Side-chain choices in a minibinder against a Freyavirus AP2/ERF domain-containing protein

The target is an AP2/ERF domain-containing protein from Freyavirus, possibly just one domain of it. Its modelled binding site spans helices, strands and loops, mixing aromatic and aliphatic side chains with charged ones.

Target sequence: MYLNDIIMVVLKDLGIEKTKSGHKKRFVIAKCECGNDFKVALNSIKSGNTKSCGCGSHRKKPLTSYKLYWVLQNMKTRCYNQNREFYYLYGGRGVKICKTWLDDPMSFIQWSLDNGYKKGLYIDRINPNKNYSPKNCRYVDASLNAINTRLLQSNNNSGYRGVSKHVTKLGVIRWRSRISYKNKVISLGVYNTKQAAGLAYNNYIDLNNLEHPKNNIKK

The 68-residue starting binder: SLMEIFIKELERFENFLEREEKNFIENIPEFDKDFPDGYTDEEKIEIFQELLIEERFEFLRIWASRLQ

All structures and binding outcomes here are computed predictions, not measurements. At the start, the binder's first helix lies against target Glu85, Phe86 and Tyr88, while its second meets target Asn74, Arg78, Tyr90 and Tyr122, among others. Each step makes one or more replacements in the current lead, meaning the best binder so far.

Step 1 pairs p.Phe13Val with p.Lys33Tyr, and predicted binding worsens sharply. In the first helix, binder Phe13 rests against target Phe86, while Lys33 has no lasting partner. The variant cannot be placed reliably. Losing the aromatic contact is a plausible cause, but this step cannot separate the two replacements.

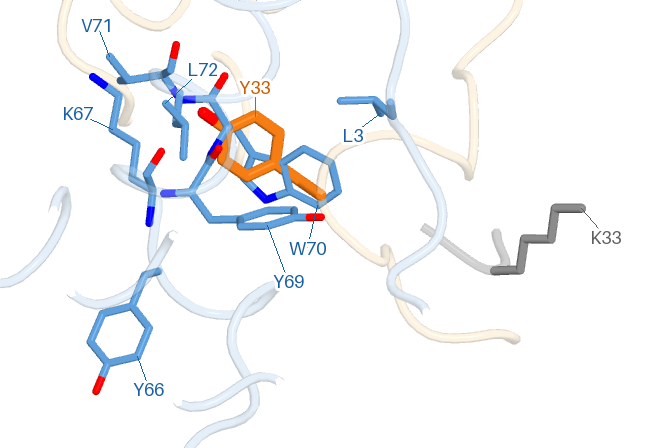
Close-up of p.Lys33Tyr, with the old side chain gray, the new one orange and target residues, including Tyr66, Lys67 and Trp70, blue. Each close-up shows one of several predicted models, with close polar atoms joined by dashes; only those that persist from model to model count as bonds in the text.

Step 2 sets p.Arg12Leu against the current lead, still the starting design, and the variant is predicted to bind more weakly. Binder Arg12, in the first helix, forms a salt bridge with target Glu85 and leans on Phe86. Leucine cannot pair with a carboxylate, which may explain the loss, though the variant has no dependable pose to inspect.

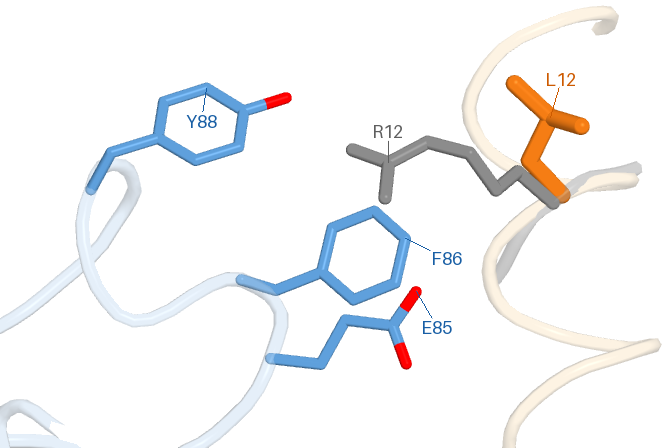
The p.Arg12Leu replacement beside target Glu85, Phe86 and Tyr88.

With p.Phe16Met in step 3, computed binding goes down. One turn further along, binder Phe16 lies against target Glu85 and Phe86. Methionine's contacts are uncertain, but a flexible chain probably substitutes poorly for a flat, rigid ring. The starting design stays.

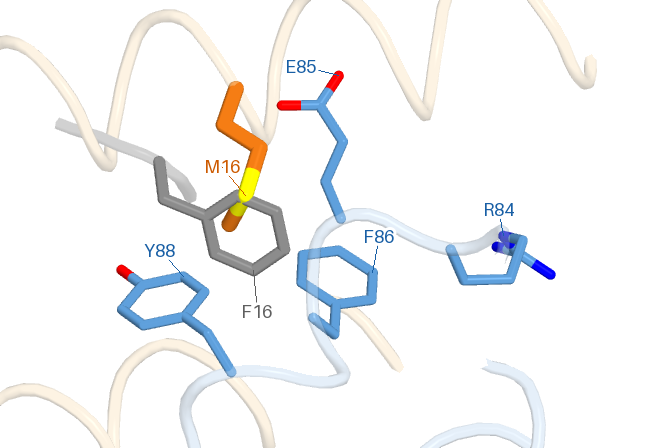
The p.Phe16Met replacement with target Arg84, Glu85, Phe86 and Tyr88.

Modelled binding with p.Glu50Asp, step 4, improves. In the binder's second helix, Glu50 touches target Lys67 and hydrogen bonds to Tyr122. Asp50 gives up that bond here but adds a salt bridge to Lys67 as the pose shifts. The shorter acid seems to position its charge better, and it is carried forward.

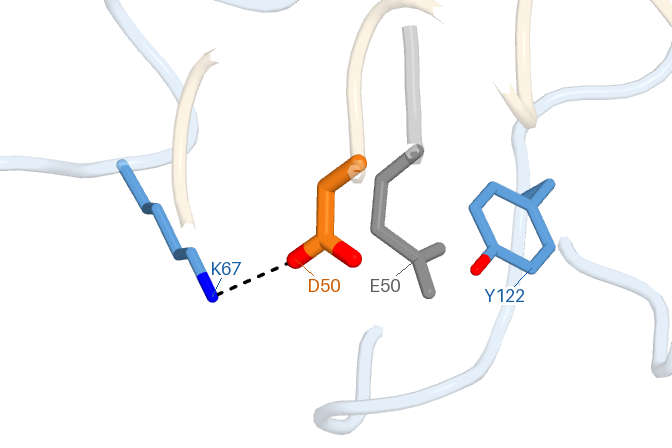
The p.Glu50Asp replacement with target Lys67 and Tyr122.

Step 5 combines p.Glu14Tyr and p.Phe59Trp, and the variant is expected to bind far more weakly than the current lead. Binder Glu14 has no steady contact, whereas second-helix Phe59 nestles against target Phe86 and Leu89, its backbone hydrogen bonding to Tyr90. No trustworthy pose emerges. Tryptophan may be too bulky, although the other replacement could contribute.

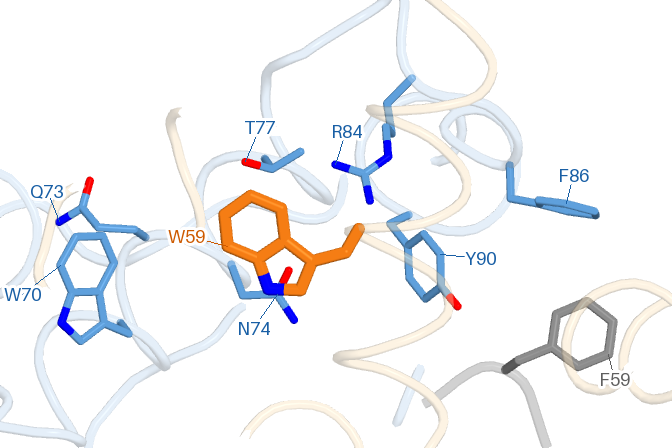
The p.Phe59Trp replacement amid target Trp70, Asn74, Phe86 and Tyr90.

What happens with p.Phe13Leu in step 6 is that predicted binding drops steeply. The binder loses a ring that meets target Phe86, and its placement becomes uncertain. Since leucine is also hydrophobic, shape or aromaticity probably matters. This suggests that valine here could account for much of the loss in step 1.

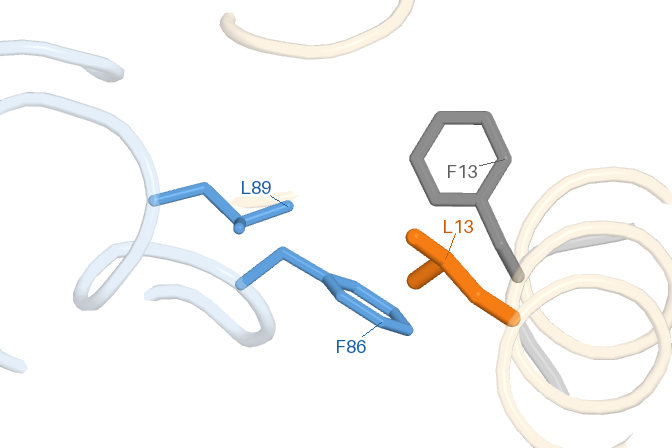
The p.Phe13Leu replacement near target Phe86 and Leu89.

In step 7, computed binding with p.Arg56Lys worsens greatly. Binder Arg56, in the second helix, lies along target Leu144, and the lysine variant has no convincing pose. Charge is conserved, so arginine's reach or flat guanidinium group may be what counts, though this contact hardly explains so large a loss.

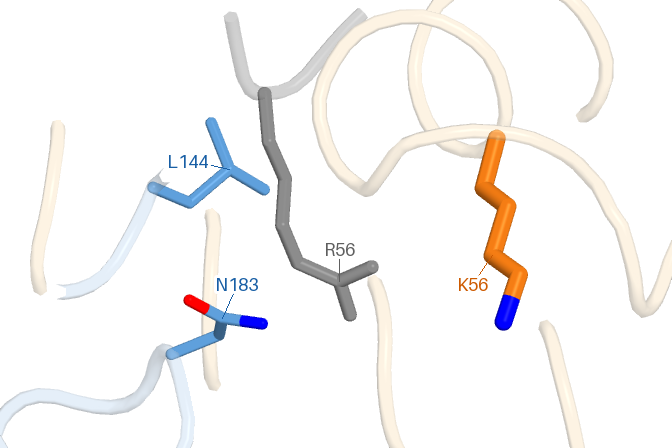
The p.Arg56Lys replacement with target Leu144 and Asn183.

Step 8 compares p.Arg66Ile with the current lead, and the variant is predicted to bind tighter. Near the binder's C-terminus, both side chains only graze target Leu89, so direct contacts do not explain it. Arg66 sits near target Arg93 in the starting model, making relief of charge repulsion a possibility. Ile66 is kept.

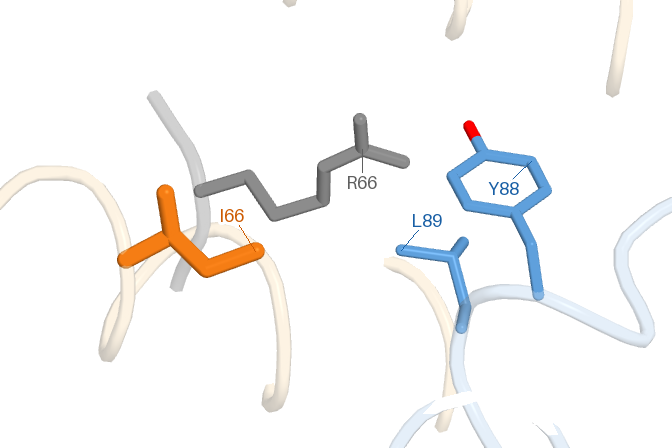
The p.Arg66Ile replacement near target Tyr88 and Leu89.

With p.Glu9Lys and p.Tyr39Ile in step 9, modelled binding goes far down. Binder Glu9 hydrogen bonds to target Tyr88, while Lys9 finds no partner. In the binder's loop, Tyr39 brushes target Ser65, and Ile39 meets target Leu63 instead. The pose shifts, adding some contacts but losing first-helix packing against target Arg84, Phe86 and Leu151. Neither replacement can be blamed alone.

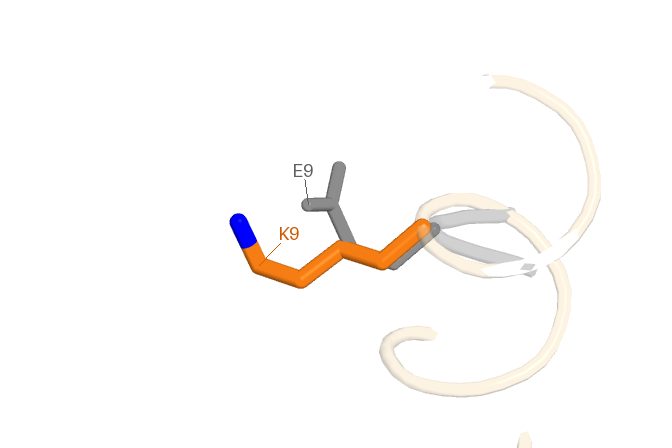
The p.Glu9Lys replacement, with no target residue near enough to draw.

Predicted binding with p.Asp34Pro, step 10, holds. At the end of the first helix, binder Asp34 touches target Trp70, and proline does not. The pose moves and binder Tyr39 settles against target Ser65, so the lost contact may be dispensable or compensated. The current lead keeps Asp34.

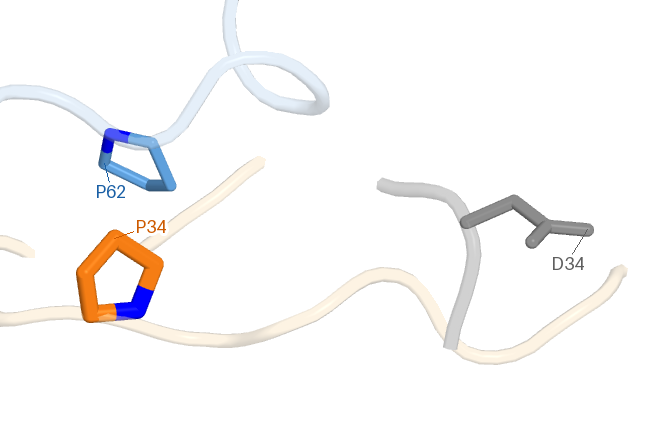
The p.Asp34Pro replacement near target Pro62.

The p.Leu67Asp variant of step 11 is expected to bind more weakly than the current lead. Binder Leu67 only skims target Leu151, and aspartate makes no stable contact. However, binder Phe57, Leu60 and Trp63 lose packing against target Ile147, Leu151 and Leu89, respectively. Aspartate, charged and a poor helix former, may unsettle this end of the second helix.

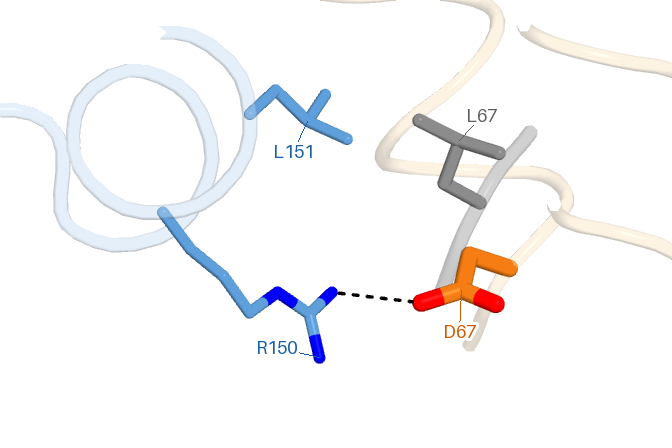
The p.Leu67Asp replacement beside target Arg150 and Leu151.

Step 12 brings p.Phe6Tyr and p.Glu55Asp, and computed binding goes up. Binder Tyr6 keeps phenylalanine's contact with target Leu151 but not Leu152. Binder Asp55 retains the hydrogen bond to target Asn74 and the salt bridge to Arg78, with less packing, while binder Leu51 gains contacts with Asn74. A shorter acid may let the helix sit closer, but the credit cannot be divided. Both are carried forward.

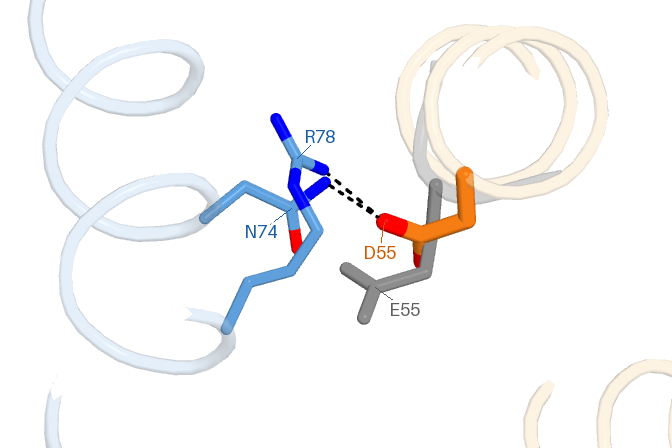
The p.Glu55Asp replacement with target Asn74 and Arg78.

Modelled binding with p.Leu51Val and p.Glu58Leu, step 13, worsens. In the second helix, binder Leu51 spans target Trp70, Val71 and Asn74, while valine reaches only Asn74. Binder Glu58 forms a salt bridge with target Arg125, hydrogen bonds to Tyr132 and lies against Arg78 and Tyr90, while leucine keeps only Tyr90. Either loss could be responsible.

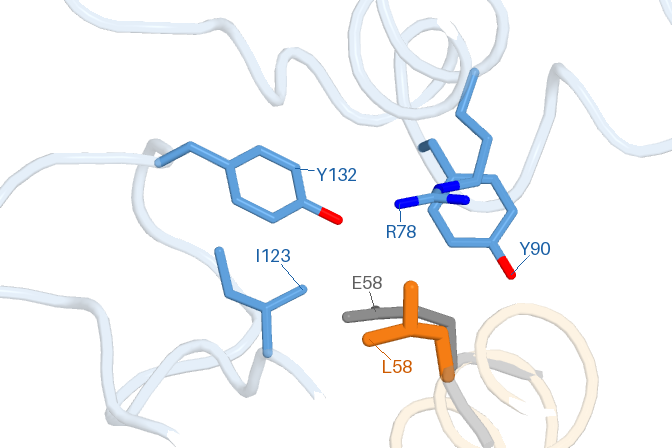
The p.Glu58Leu replacement among target Arg78, Tyr90, Ile123 and Tyr132.

Step 14 sets p.Glu58Tyr against the current lead, and the variant is predicted to bind less tightly. Tyrosine still contacts target Arg78 and Tyr90 and hydrogen bonds to Arg125, but the salt bridge and the bond to Tyr132 are gone. Together with the leucine variant, this suggests that the arginine-lined pocket prefers a negative charge.

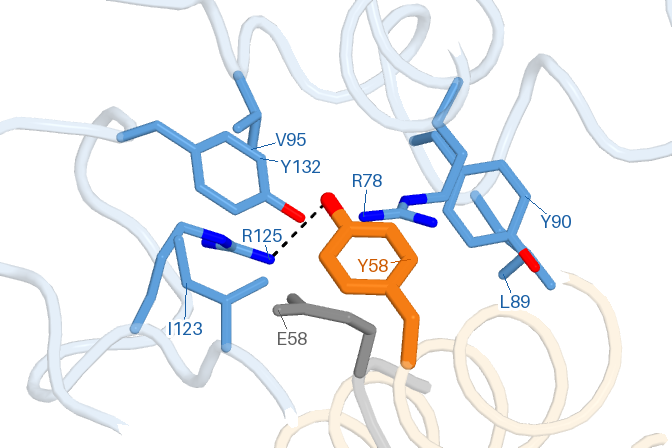
The p.Glu58Tyr replacement among target Arg78, Tyr90, Arg125 and Tyr132.

With p.Leu60Ile in step 15, expected binding stays put. Binder Leu60 covers target Leu144, Ile147 and Asn148. Isoleucine keeps the latter two, and binder Arg61 picks up target Pro128. This patch appears to tolerate a change in branching, and the current lead retains leucine.

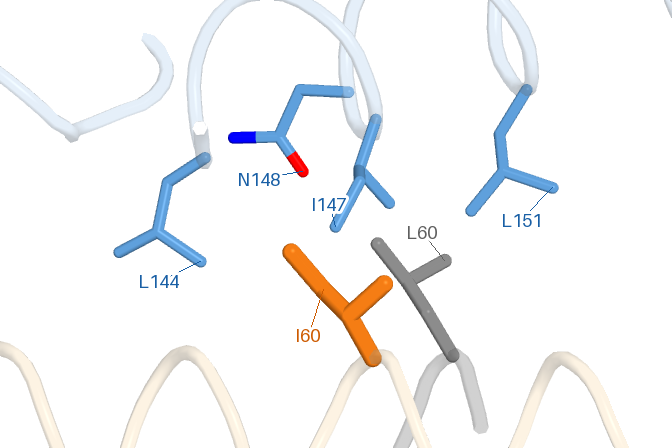
The p.Leu60Ile replacement with target Leu144, Ile147, Asn148 and Leu151.

In step 16, predicted binding with p.Glu54Gln improves. Binder Glu54 hydrogen bonds to target Asn74 and pairs with Arg78. Glutamine instead rests on target Tyr122 and bonds to the backbone of Ile123, while binder Glu58 gains a salt bridge to Arg78. With binder Asp55 also nearby, another acid may have been surplus. Gln54 is kept.

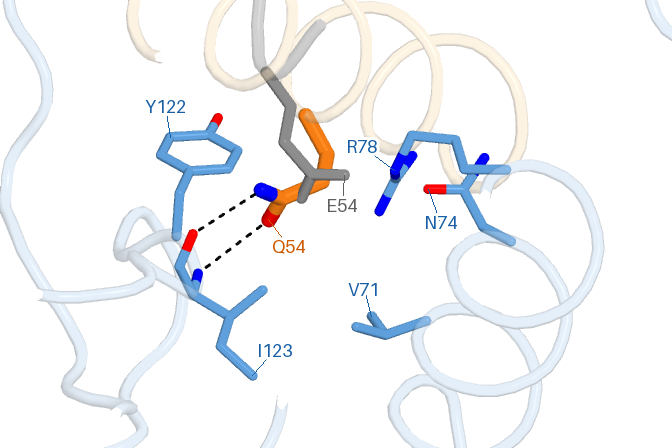
The p.Glu54Gln replacement with target Asn74, Arg78, Tyr122 and Ile123.

Step 17 compares p.Gln54Ile with the current lead, and the two are computed to bind about equally. Isoleucine trades the backbone hydrogen bond for packing against target Val71, Tyr122 and Ile123. Elsewhere, losses include binder Tyr6's hydrogen bond to target Asn148 and binder Glu58's bridge to target Arg78. Added hydrophobic contact may offset these. Gln54 stays.

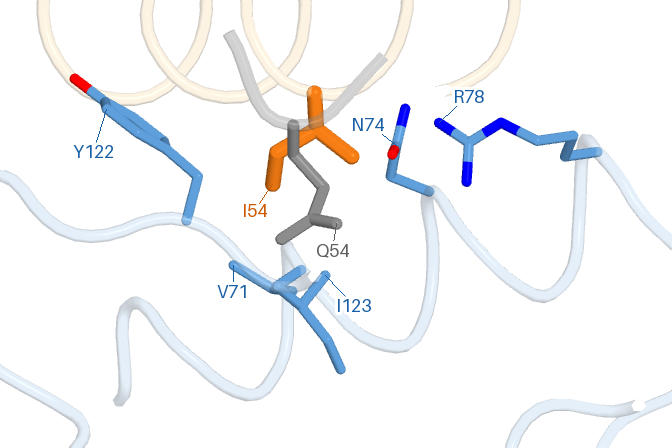
The p.Gln54Ile replacement with target Val71, Tyr122 and Ile123.

What happens with p.Phe59Val and p.Ala64Ile in step 18 is that modelled binding falls sharply. Binder Val59 touches target Leu89 and Tyr90 but loses Phe86 and the backbone hydrogen bond. Binder Ala64 scarcely reaches target Leu151, whereas isoleucine meets Asn148, and the pose shifts. Both smaller and larger replacements of Phe59 accompany large losses, suggesting a close fit, but neither is tested alone.

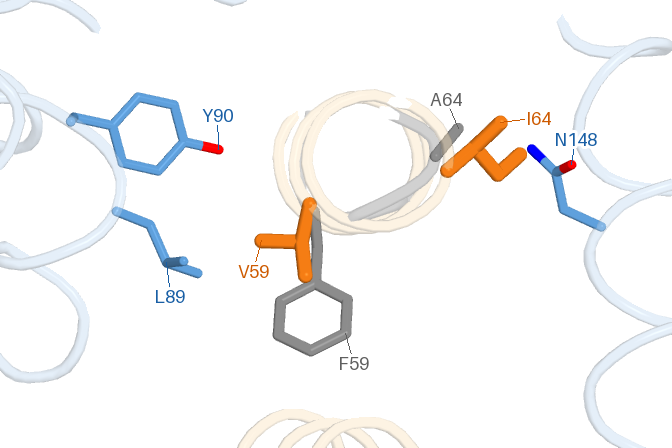
The p.Phe59Val and p.Ala64Ile replacements with target Leu89, Tyr90 and Asn148.

The best design overall is the step 16 variant, carrying p.Phe6Tyr, p.Glu50Asp, p.Glu54Gln, p.Glu55Asp and p.Arg66Ile. It is predicted to bind far better than the start, with a confidently modelled interface.

Its sequence: SLMEIYIKELERFENFLEREEKNFIENIPEFDKDFPDGYTDEEKIEIFQDLLIQDRFEFLRIWASILQ

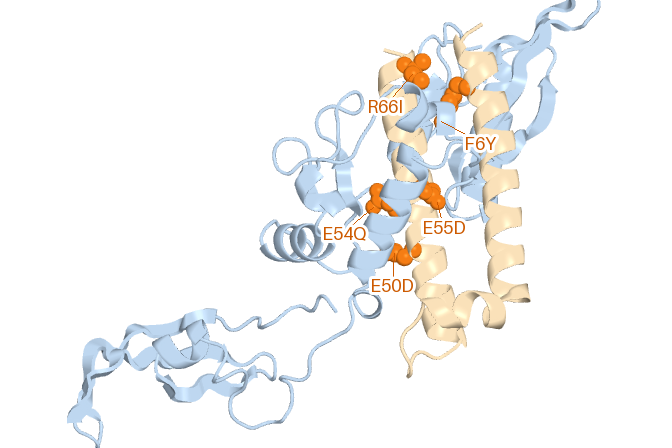
The whole final complex, with the target pale blue, the binder pale orange and side chains that differ from the start as orange spheres.

On the binder's first helix, the predictions favor phenylalanines at 13 and 16 around target Phe86, and arginine at 12 beside target Glu85. On the second, they favor a short acid at 50 for target Lys67, glutamate at 58 for target Arg78 and Arg125, and a neutral residue, glutamine or isoleucine, at 54. Binder Tyr6 and Asp55 are favored as a pair. Arginine suits 56, and hydrophobic side chains suit 66 and 67. Binder Glu9, Leu51 and Phe59 look worth keeping, though that evidence comes only from paired replacements, while positions 34 and 60 allow some latitude.

The predictions argue against removing the rings around target Phe86, neutralizing binder Arg12 or Glu58, and putting aspartate at 67. They also warn against assuming that a conservative swap is safe, since leucine at 13 and lysine at 56 each bring a large loss in predicted binding.